The target was a STAS domain-containing protein from Adhaeribacter, possibly just one domain of it, with this sequence: MEINTYLKQDHYLISISGDIDSDKLIYLNNNLDKCLEVSTPAILIDCNHLTHVCVAGLRSLLRYQKLFQNQNKVIVLFGLQPKLEAVFFETGLDRFISLASSYNQALNLIRRN

The starting binder was an antibody Fv, numbered here sequentially along each chain: VH: QVQLQQSGPELVRPGASVKMSCKASGYIFNLPYVHWVKQRPGQALEWIGMIHIGKLYVTLNQKFRGKATLNVDKSSNTAYMQLSSLTSEDSAVYYCARVGTTLEYWGQGTTLTVSS VL: DIQMTQSPASLSASVGETVTITCRASENVDYALTWYQQKQGKSPQLLVYNAENLAEGVPSRFSGSGSGTQFSLKINSLQPEDFGGYFCQHVFLSPFTFGGGTKLEVK

This is the structural model for those sequences.
Amino acid sequence: MEINTYLKQDHYLISISGDIDSDKLIYLNNNLDKCLEVSTPAILIDCNHLTHVCVAGLRSLLRYQKLFQNQNKVIVLFGLQPKLEAVFFETGLDRFISLASSYNQALNLIRRN
Amino acid sequence: QVQLQQSGPELVRPGASVKMSCKASGYIFNLPYVHWVKQRPGQALEWIGMIHIGKLYVTLNQKFRGKATLNVDKSSNTAYMQLSSLTSEDSAVYYCARVGTTLEYWGQGTTLTVSS
Amino acid sequence: DIQMTQSPASLSASVGETVTITCRASENVDYALTWYQQKQGKSPQLLVYNAENLAEGVPSRFSGSGSGTQFSLKINSLQPEDFGGYFCQHVFLSPFTFGGGTKLEVK
């Protein structure tokens, strides 16, 4: 699993590649903790190369969504591959976590309101 | 305001099938799921499943696989649930709900009676 | 499947009293817990979402608390309209199971 981060004017961009397995959770959470420290009003997560997320990883994303909400930050995941997108809709996690099809769509969401 | 109008009461024989409807009226904003819930008299609520209106993903409680089938007609804002191979244990009130992030609206319920 | 254990199953109280209803999840559901009110013969009504957030129009005498596996609904200074049924439901990962319910009756 590889995580790259980019500070933009109005959002912090995180690109995640590979699998989020249980042994990768500390690395994931350390990077999400850094997102709590940045001053941007939005956090965008690029999921184009994200291939799998274990249950504990999904629970971590849910927990961090709450923490970002407490800071009045918007979080958007974009570019989920079809199998992983199905996991979000079939579990109902999109009820808590905003999804977009592309980076441009995610930008439109955070810049309209 | 969103209102959910469910189809009327059903009296059916064992072994039959029934199809219930749940029609939404009013302005529907950010309510992408229709859930179905069963409640037998004096008992707790039982989650049957849900369907995502836009993506059409269906998720059923394993207990209702082979029993319940969920569908949506987007043009009429109507969700449907079909129950098959009915027995007396299927006699209950069935609710639909439109569910989003912070808001939920519930239908009035459809009473199903399965009687010989 | 995640099981919800709700207690008490029934509760008698007087107008003006404070009551607490609890739910325990068999697995960690974080904050993904919902509370409903259900009057006899009526459909459920959303009361609390995300464990602690009051739904629109819900009086401030209601409060939800908890996270993980332990959750509570507290009703301060009971009013006549508060008597009825109460249910918790987890909404983390399907199936979204309900607690057994609590019947709140006037003493």

The site comprised two largely helical stretches of the target, Val55 to Lys66 and Glu85 to Phe96, and the edge of the strand beyond. VH lay mainly over the target's Phe89, Glu90, Asp94 and Arg95, while VL reached from Arg59 and Leu62 across to Leu93 and Phe96. Nothing was measured in a laboratory: every structure was predicted, and every outcome was judged from the computed interface.

The first candidate, VL S94R, ranked far worse than the starting design. Ser94 in CDR-L3 had only grazed the target's Glu90 and Thr91, and the arginine version could not be placed reliably on the target. A nearby glutamate might seem to invite a positive charge, but there may have been too little room for so long a side chain.

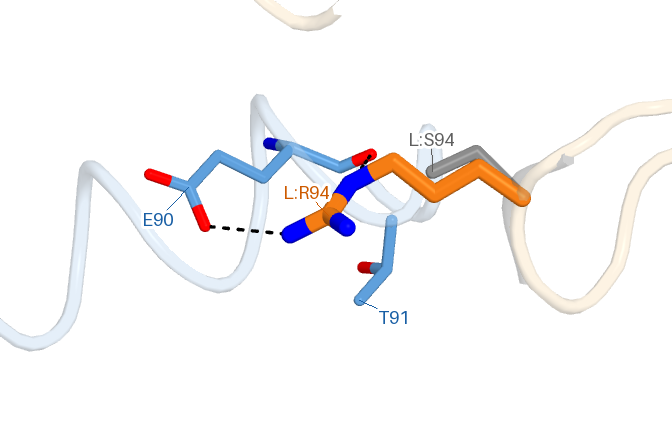
VL S94R beside the target's Glu90 and Thr91, with the old side chain in gray, the new one in orange and target residues in blue. The close-ups each come from a single predicted structure, whose polar contacts are dashed; the text counts only contacts that most of the models share.

With VL F92I, computed binding fell sharply. Phe92 in CDR-L3 had rested against the target's Arg59, Leu62 and Leu93, bridging the two stretches. No dependable complex emerged for the variant. Isoleucine kept the hydrophobic character, so the ring's reach and flat shape were probably what mattered.

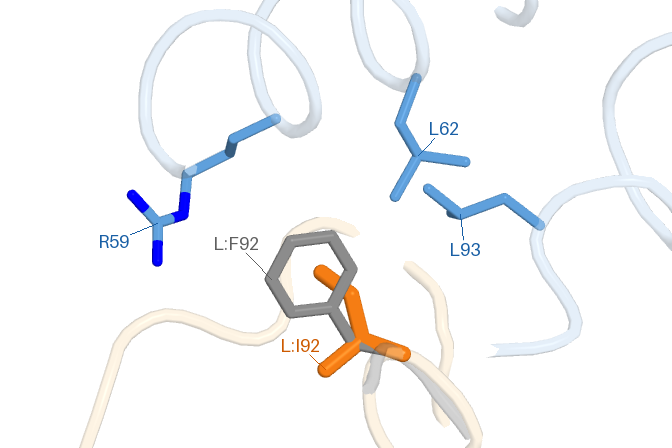
VL F92I, overlaid on the earlier design's pose, with the target's Arg59, Leu62 and Leu93.

Combining VH V99I with VL Y31T gave a much poorer predicted binder, whose position was uncertain. Val99 in CDR-H3 had touched the target's Arg95. Tyr31 in CDR-L1 had lain against Leu62, Lys66 and Phe96, hydrogen-bonding to Gln65 and the Leu62 backbone. Threonine could hardly have spanned that surface, though the bulkier isoleucine may also have contributed.

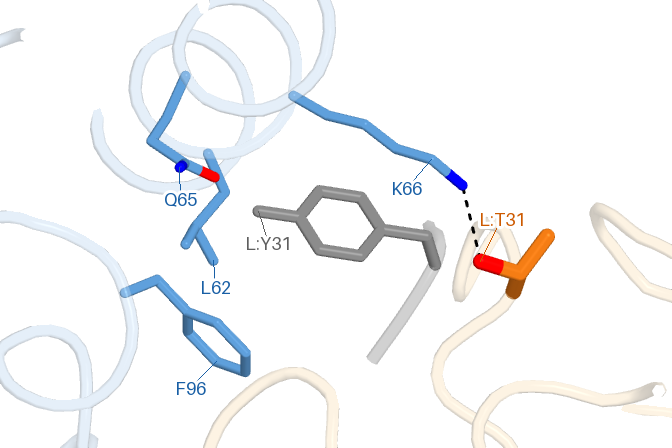
VL Y31T with the target's Leu62, Gln65, Lys66 and Phe96.

VH Y33D together with VL F96L was expected to hurt. Tyr33 in CDR-H1 had contacted the target's Gly92 and Asp94, with hydrogen bonds to Asp94 and the Phe89 backbone, whereas VL Phe96 in CDR-L3 only brushed Thr91. The variant had no trustworthy pose. A short carboxylate facing Asp94 was a plausible liability, but its effect could not be separated from the loss of the VL ring.

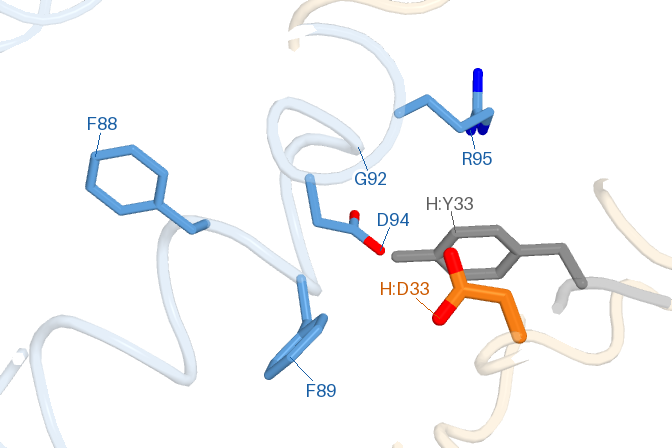
VH Y33D with the target's Phe88, Phe89, Gly92, Asp94 and Arg95.

The candidate carrying VL Y31H and VL F92Y was predicted to bind far worse, and its placement was unresolved. Both edits kept an aromatic ring, but both affected residues lying against the target's Leu62. Histidine may have been too short to reproduce the contacts of Tyr31, or the new hydroxyl at 92 may have been unwelcome among the target's leucines.

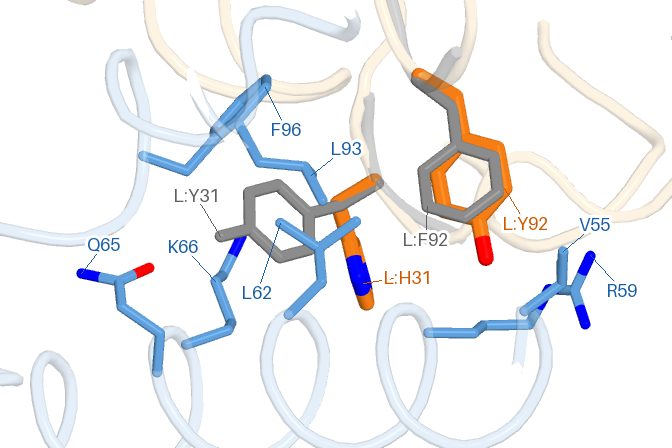
VL F92Y and Y31H, overlaid on the earlier design's pose, with target residues including Arg59, Leu62, Gln65 and Phe96.

Computed binding also dropped steeply for VH Y57L with VL F96S. Tyr57 in CDR-H2 had covered the target's Ala86, Phe89 and Glu90, and no reliable new contacts could be read. VL Phe96 made little contact with the target, but this position usually sits where VH meets VL, so serine could have undermined the loops around it. The pair alone did not show which edit was responsible.

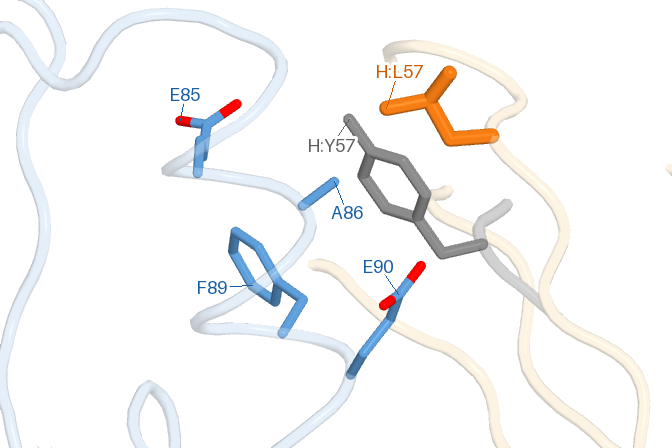
VH Y57L with the target's Glu85, Ala86, Phe89 and Glu90.

VL N50W ranked worse. Asn50 in CDR-L2 had been at the fringe of the interface, just reaching the target's Lys66 and Phe96. Tryptophan could in principle have added packing there, but the variant found no convincing position, perhaps because the large ring crowded that edge.

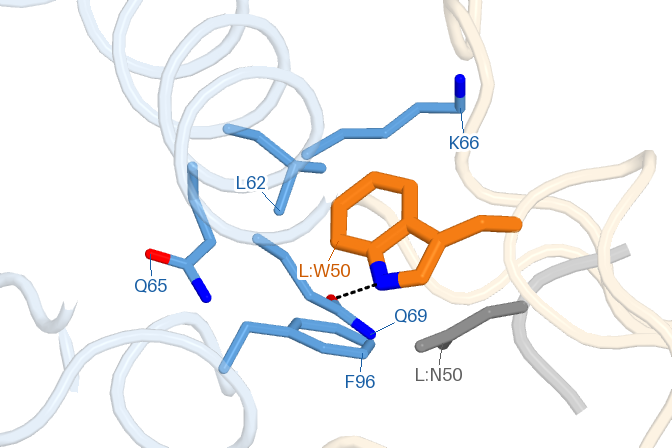
VL N50W with the target's Leu62, Gln65, Lys66, Gln69 and Phe96.

VH G54E with VH V58T gave a better predicted binder, which became the working design. Neither CDR-H2 position made consistent contact with the target before or after. Elsewhere, VL Asp30 gained a salt bridge to the target's Arg63. An indirect effect on loop shape or orientation was possible, but the local contacts did not explain the gain.

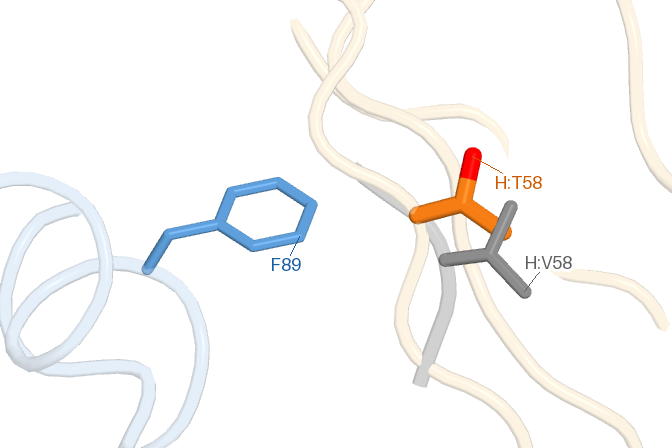
VH V58T with the target's Phe89.

On that background, VH Y33L with VL F96I ranked far worse, with no credible pose. Tyr33 had been lying against the target's Phe89 and Asp94 and hydrogen-bonding to the latter, a bond leucine could not make. VL Phe96 had again only skimmed the target, at Thr91 and Gly92, so any cost of isoleucine may have come from altered packing within the Fv.

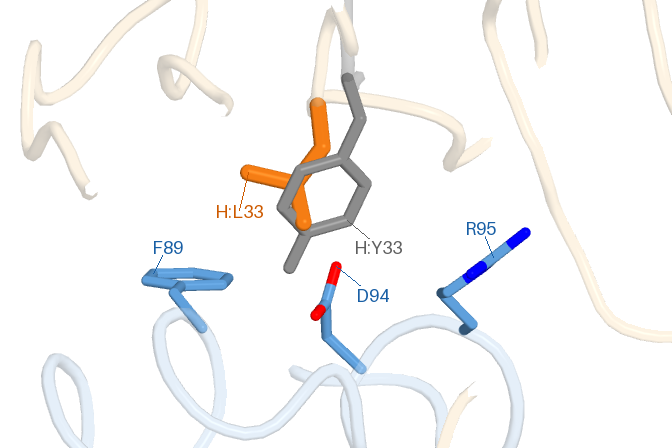
VH Y33L with the target's Phe89, Asp94 and Arg95.

Pairing VH Y33L with VL F96L was likewise expected to hurt badly. The same starting contacts were at stake, and the complex was again poorly defined. Changing the branching at VL 96 rescued nothing, which left the missing hydrogen bond to Asp94, the missing VL ring, or both as likely causes.

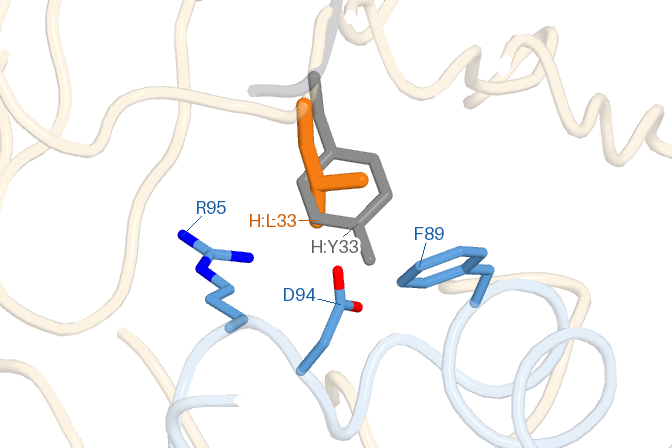
VH Y33L, from the candidate with VL F96L, beside the target's Phe89, Asp94 and Arg95.

VH T101K with VL D30P raised computed binding greatly, and both edits entered the working design. In CDR-H3, Thr101 had hydrogen-bonded to the target's Arg95 backbone; lysine bonded to the Asp94 backbone and lay along Arg95. In CDR-L1, Pro30 gave up the aspartate's salt bridge with Arg63 and settled against Arg59 and Leu62. VL Glu27 gained a salt bridge to Arg59, while VL Tyr31 lost its hydrogen bond to the Leu62 backbone. Proline may have stiffened the loop while adding nonpolar contact, and lysine offered more reach, but neither edit could be credited separately.

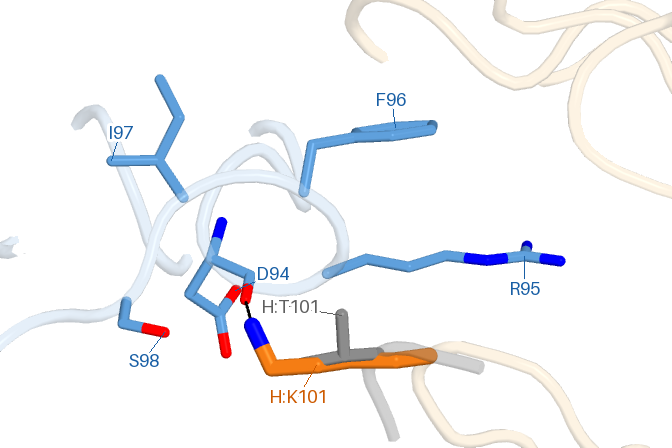
VH T101K with the target's Asp94, Arg95, Phe96, Ile97 and Ser98.

VH Y57L, now on its own, ranked better and was carried forward. Of the tyrosine's partners on the target, Ala86, Phe89 and Glu90, leucine kept only Phe89. VH Tyr33 gained packing against Phe89 and traded its hydrogen bond to that residue's backbone for bonds to the Asp94 and Arg95 backbone. VH Lys55 lost contact with Phe89, and VH Thr59 lost its bond to the Glu90 backbone. The smaller side chain apparently let VH reseat itself. This cast suspicion on VL F96S in the earlier pairing, although the background had also changed.

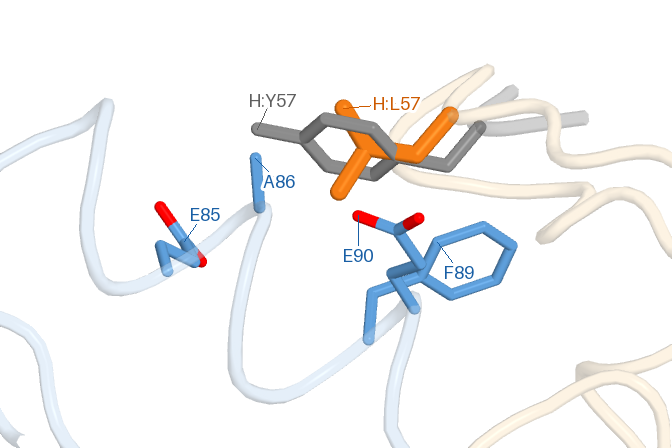
VH Y57L with the target's Glu85, Ala86, Phe89 and Glu90.

VH Y33R left computed binding about level, so the working design kept tyrosine. Arginine formed a salt bridge with the target's Asp94 and still touched Arg95, but gave up the backbone hydrogen bonds and the contact with Phe89, which VH Thr59 also lost. The charge pair seemed to compensate, suggesting that a long side chain able to bond to Asp94 could stand in for the ring.

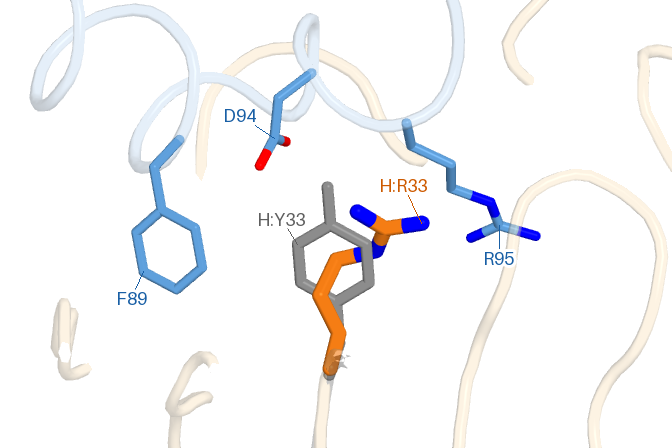
VH Y33R with the target's Phe89, Asp94 and Arg95.

The candidate with VH L57N and VL P30K was a far poorer predicted binder and could not be positioned with confidence. Leu57 had met the target's Phe89, and Pro30 its Arg59 and Leu62. Both nonpolar contacts were exchanged for polar side chains, and lysine brought positive charge toward Arg59 and Arg63. Either change could have accounted for the loss.

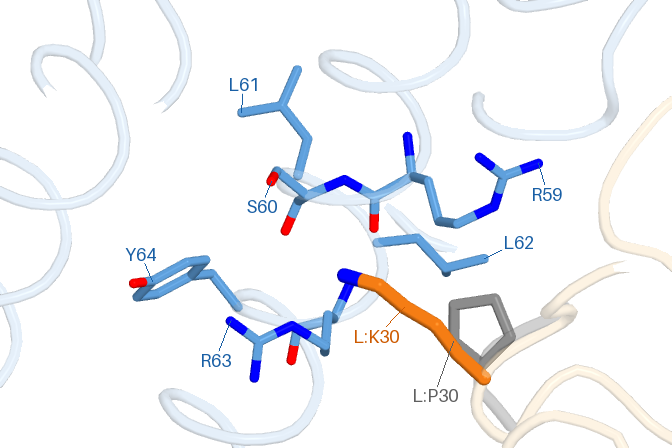
VL P30K, overlaid on the earlier design's pose, with the target's Arg59 through Tyr64.

VH M50E with VH G100E ranked worse. In CDR-H2, Glu50 exchanged the methionine's contact with the target's Phe89 for a salt bridge to Arg95. In CDR-H3, Gly100 had hydrogen-bonded to Arg95 through its backbone, whereas Glu100 made no lasting contact. VH Tyr33 lost its Phe89 packing and its bonds to the Asp94 and Arg95 backbone. New contacts from VH Lys55 to Phe89 and VL Phe96 to Arg95, even with the salt bridge, apparently did not repay those losses.

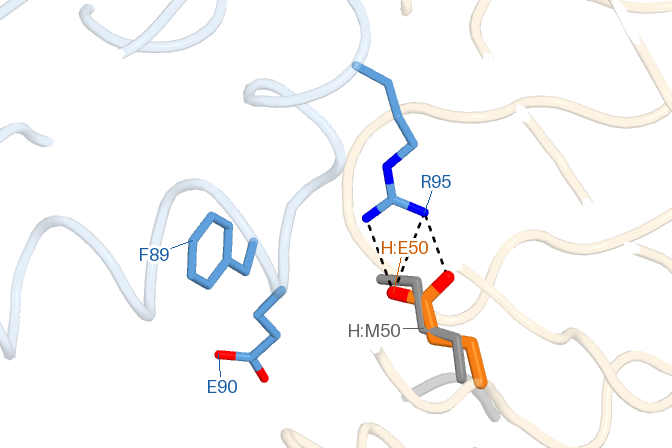
VH M50E with the target's Phe89, Glu90 and Arg95.

The best design overall carried VH G54E, Y57L, V58T and T101K and VL D30P, and it ranked far better than the start, with a confidently modelled interface: VH: QVQLQQSGPELVRPGASVKMSCKASGYIFNLPYVHWVKQRPGQALEWIGMIHIEKLLTTLNQKFRGKATLNVDKSSNTAYMQLSSLTSEDSAVYYCARVGKTLEYWGQGTTLTVSS VL: DIQMTQSPASLSASVGETVTITCRASENVPYALTWYQQKQGKSPQLLVYNAENLAEGVPSRFSGSGSGTQFSLKINSLQPEDFGGYFCQHVFLSPFTFGGGTKLEVK

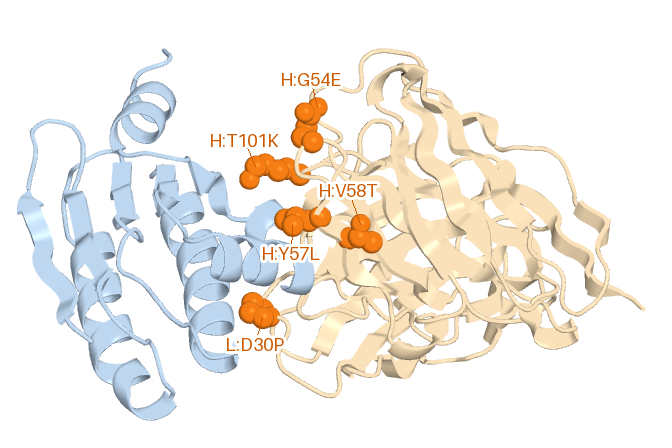
The complete complex, with the target in pale blue, the binder in pale orange and side chains differing from the start as orange spheres.

Taken together, the predictions favored nonpolar cover over two patches of this target. Around Arg59, Leu62 and Phe96, that meant phenylalanine at VL 92 and tyrosine at VL 31, with proline at VL 30 in the best combination. Around Phe89, it meant VH Met50, His52 and Leu57, with leucine preferred to tyrosine at 57. The target's Asp94 and Arg95 called for polar partners: tyrosine or arginine at VH 33, the backbone of VH Gly100, VH Lys101 and a salt bridge from VH Glu104. Further salt bridges lined the rim, from VL Glu27 to Arg59, VL Glu52 to Lys66 and VH Lys55 to Glu85.

The predictions disfavored isoleucine at VL 92, arginine at VL 94 and tryptophan at VL 50, so light contact was no sign of spare room. Every candidate that replaced VL Tyr31 or VL Phe96, or put aspartate or leucine at VH 33, also ranked lower, though those edits always came in pairs. Charge was best kept where it complemented the target without displacing nonpolar packing or backbone hydrogen bonds.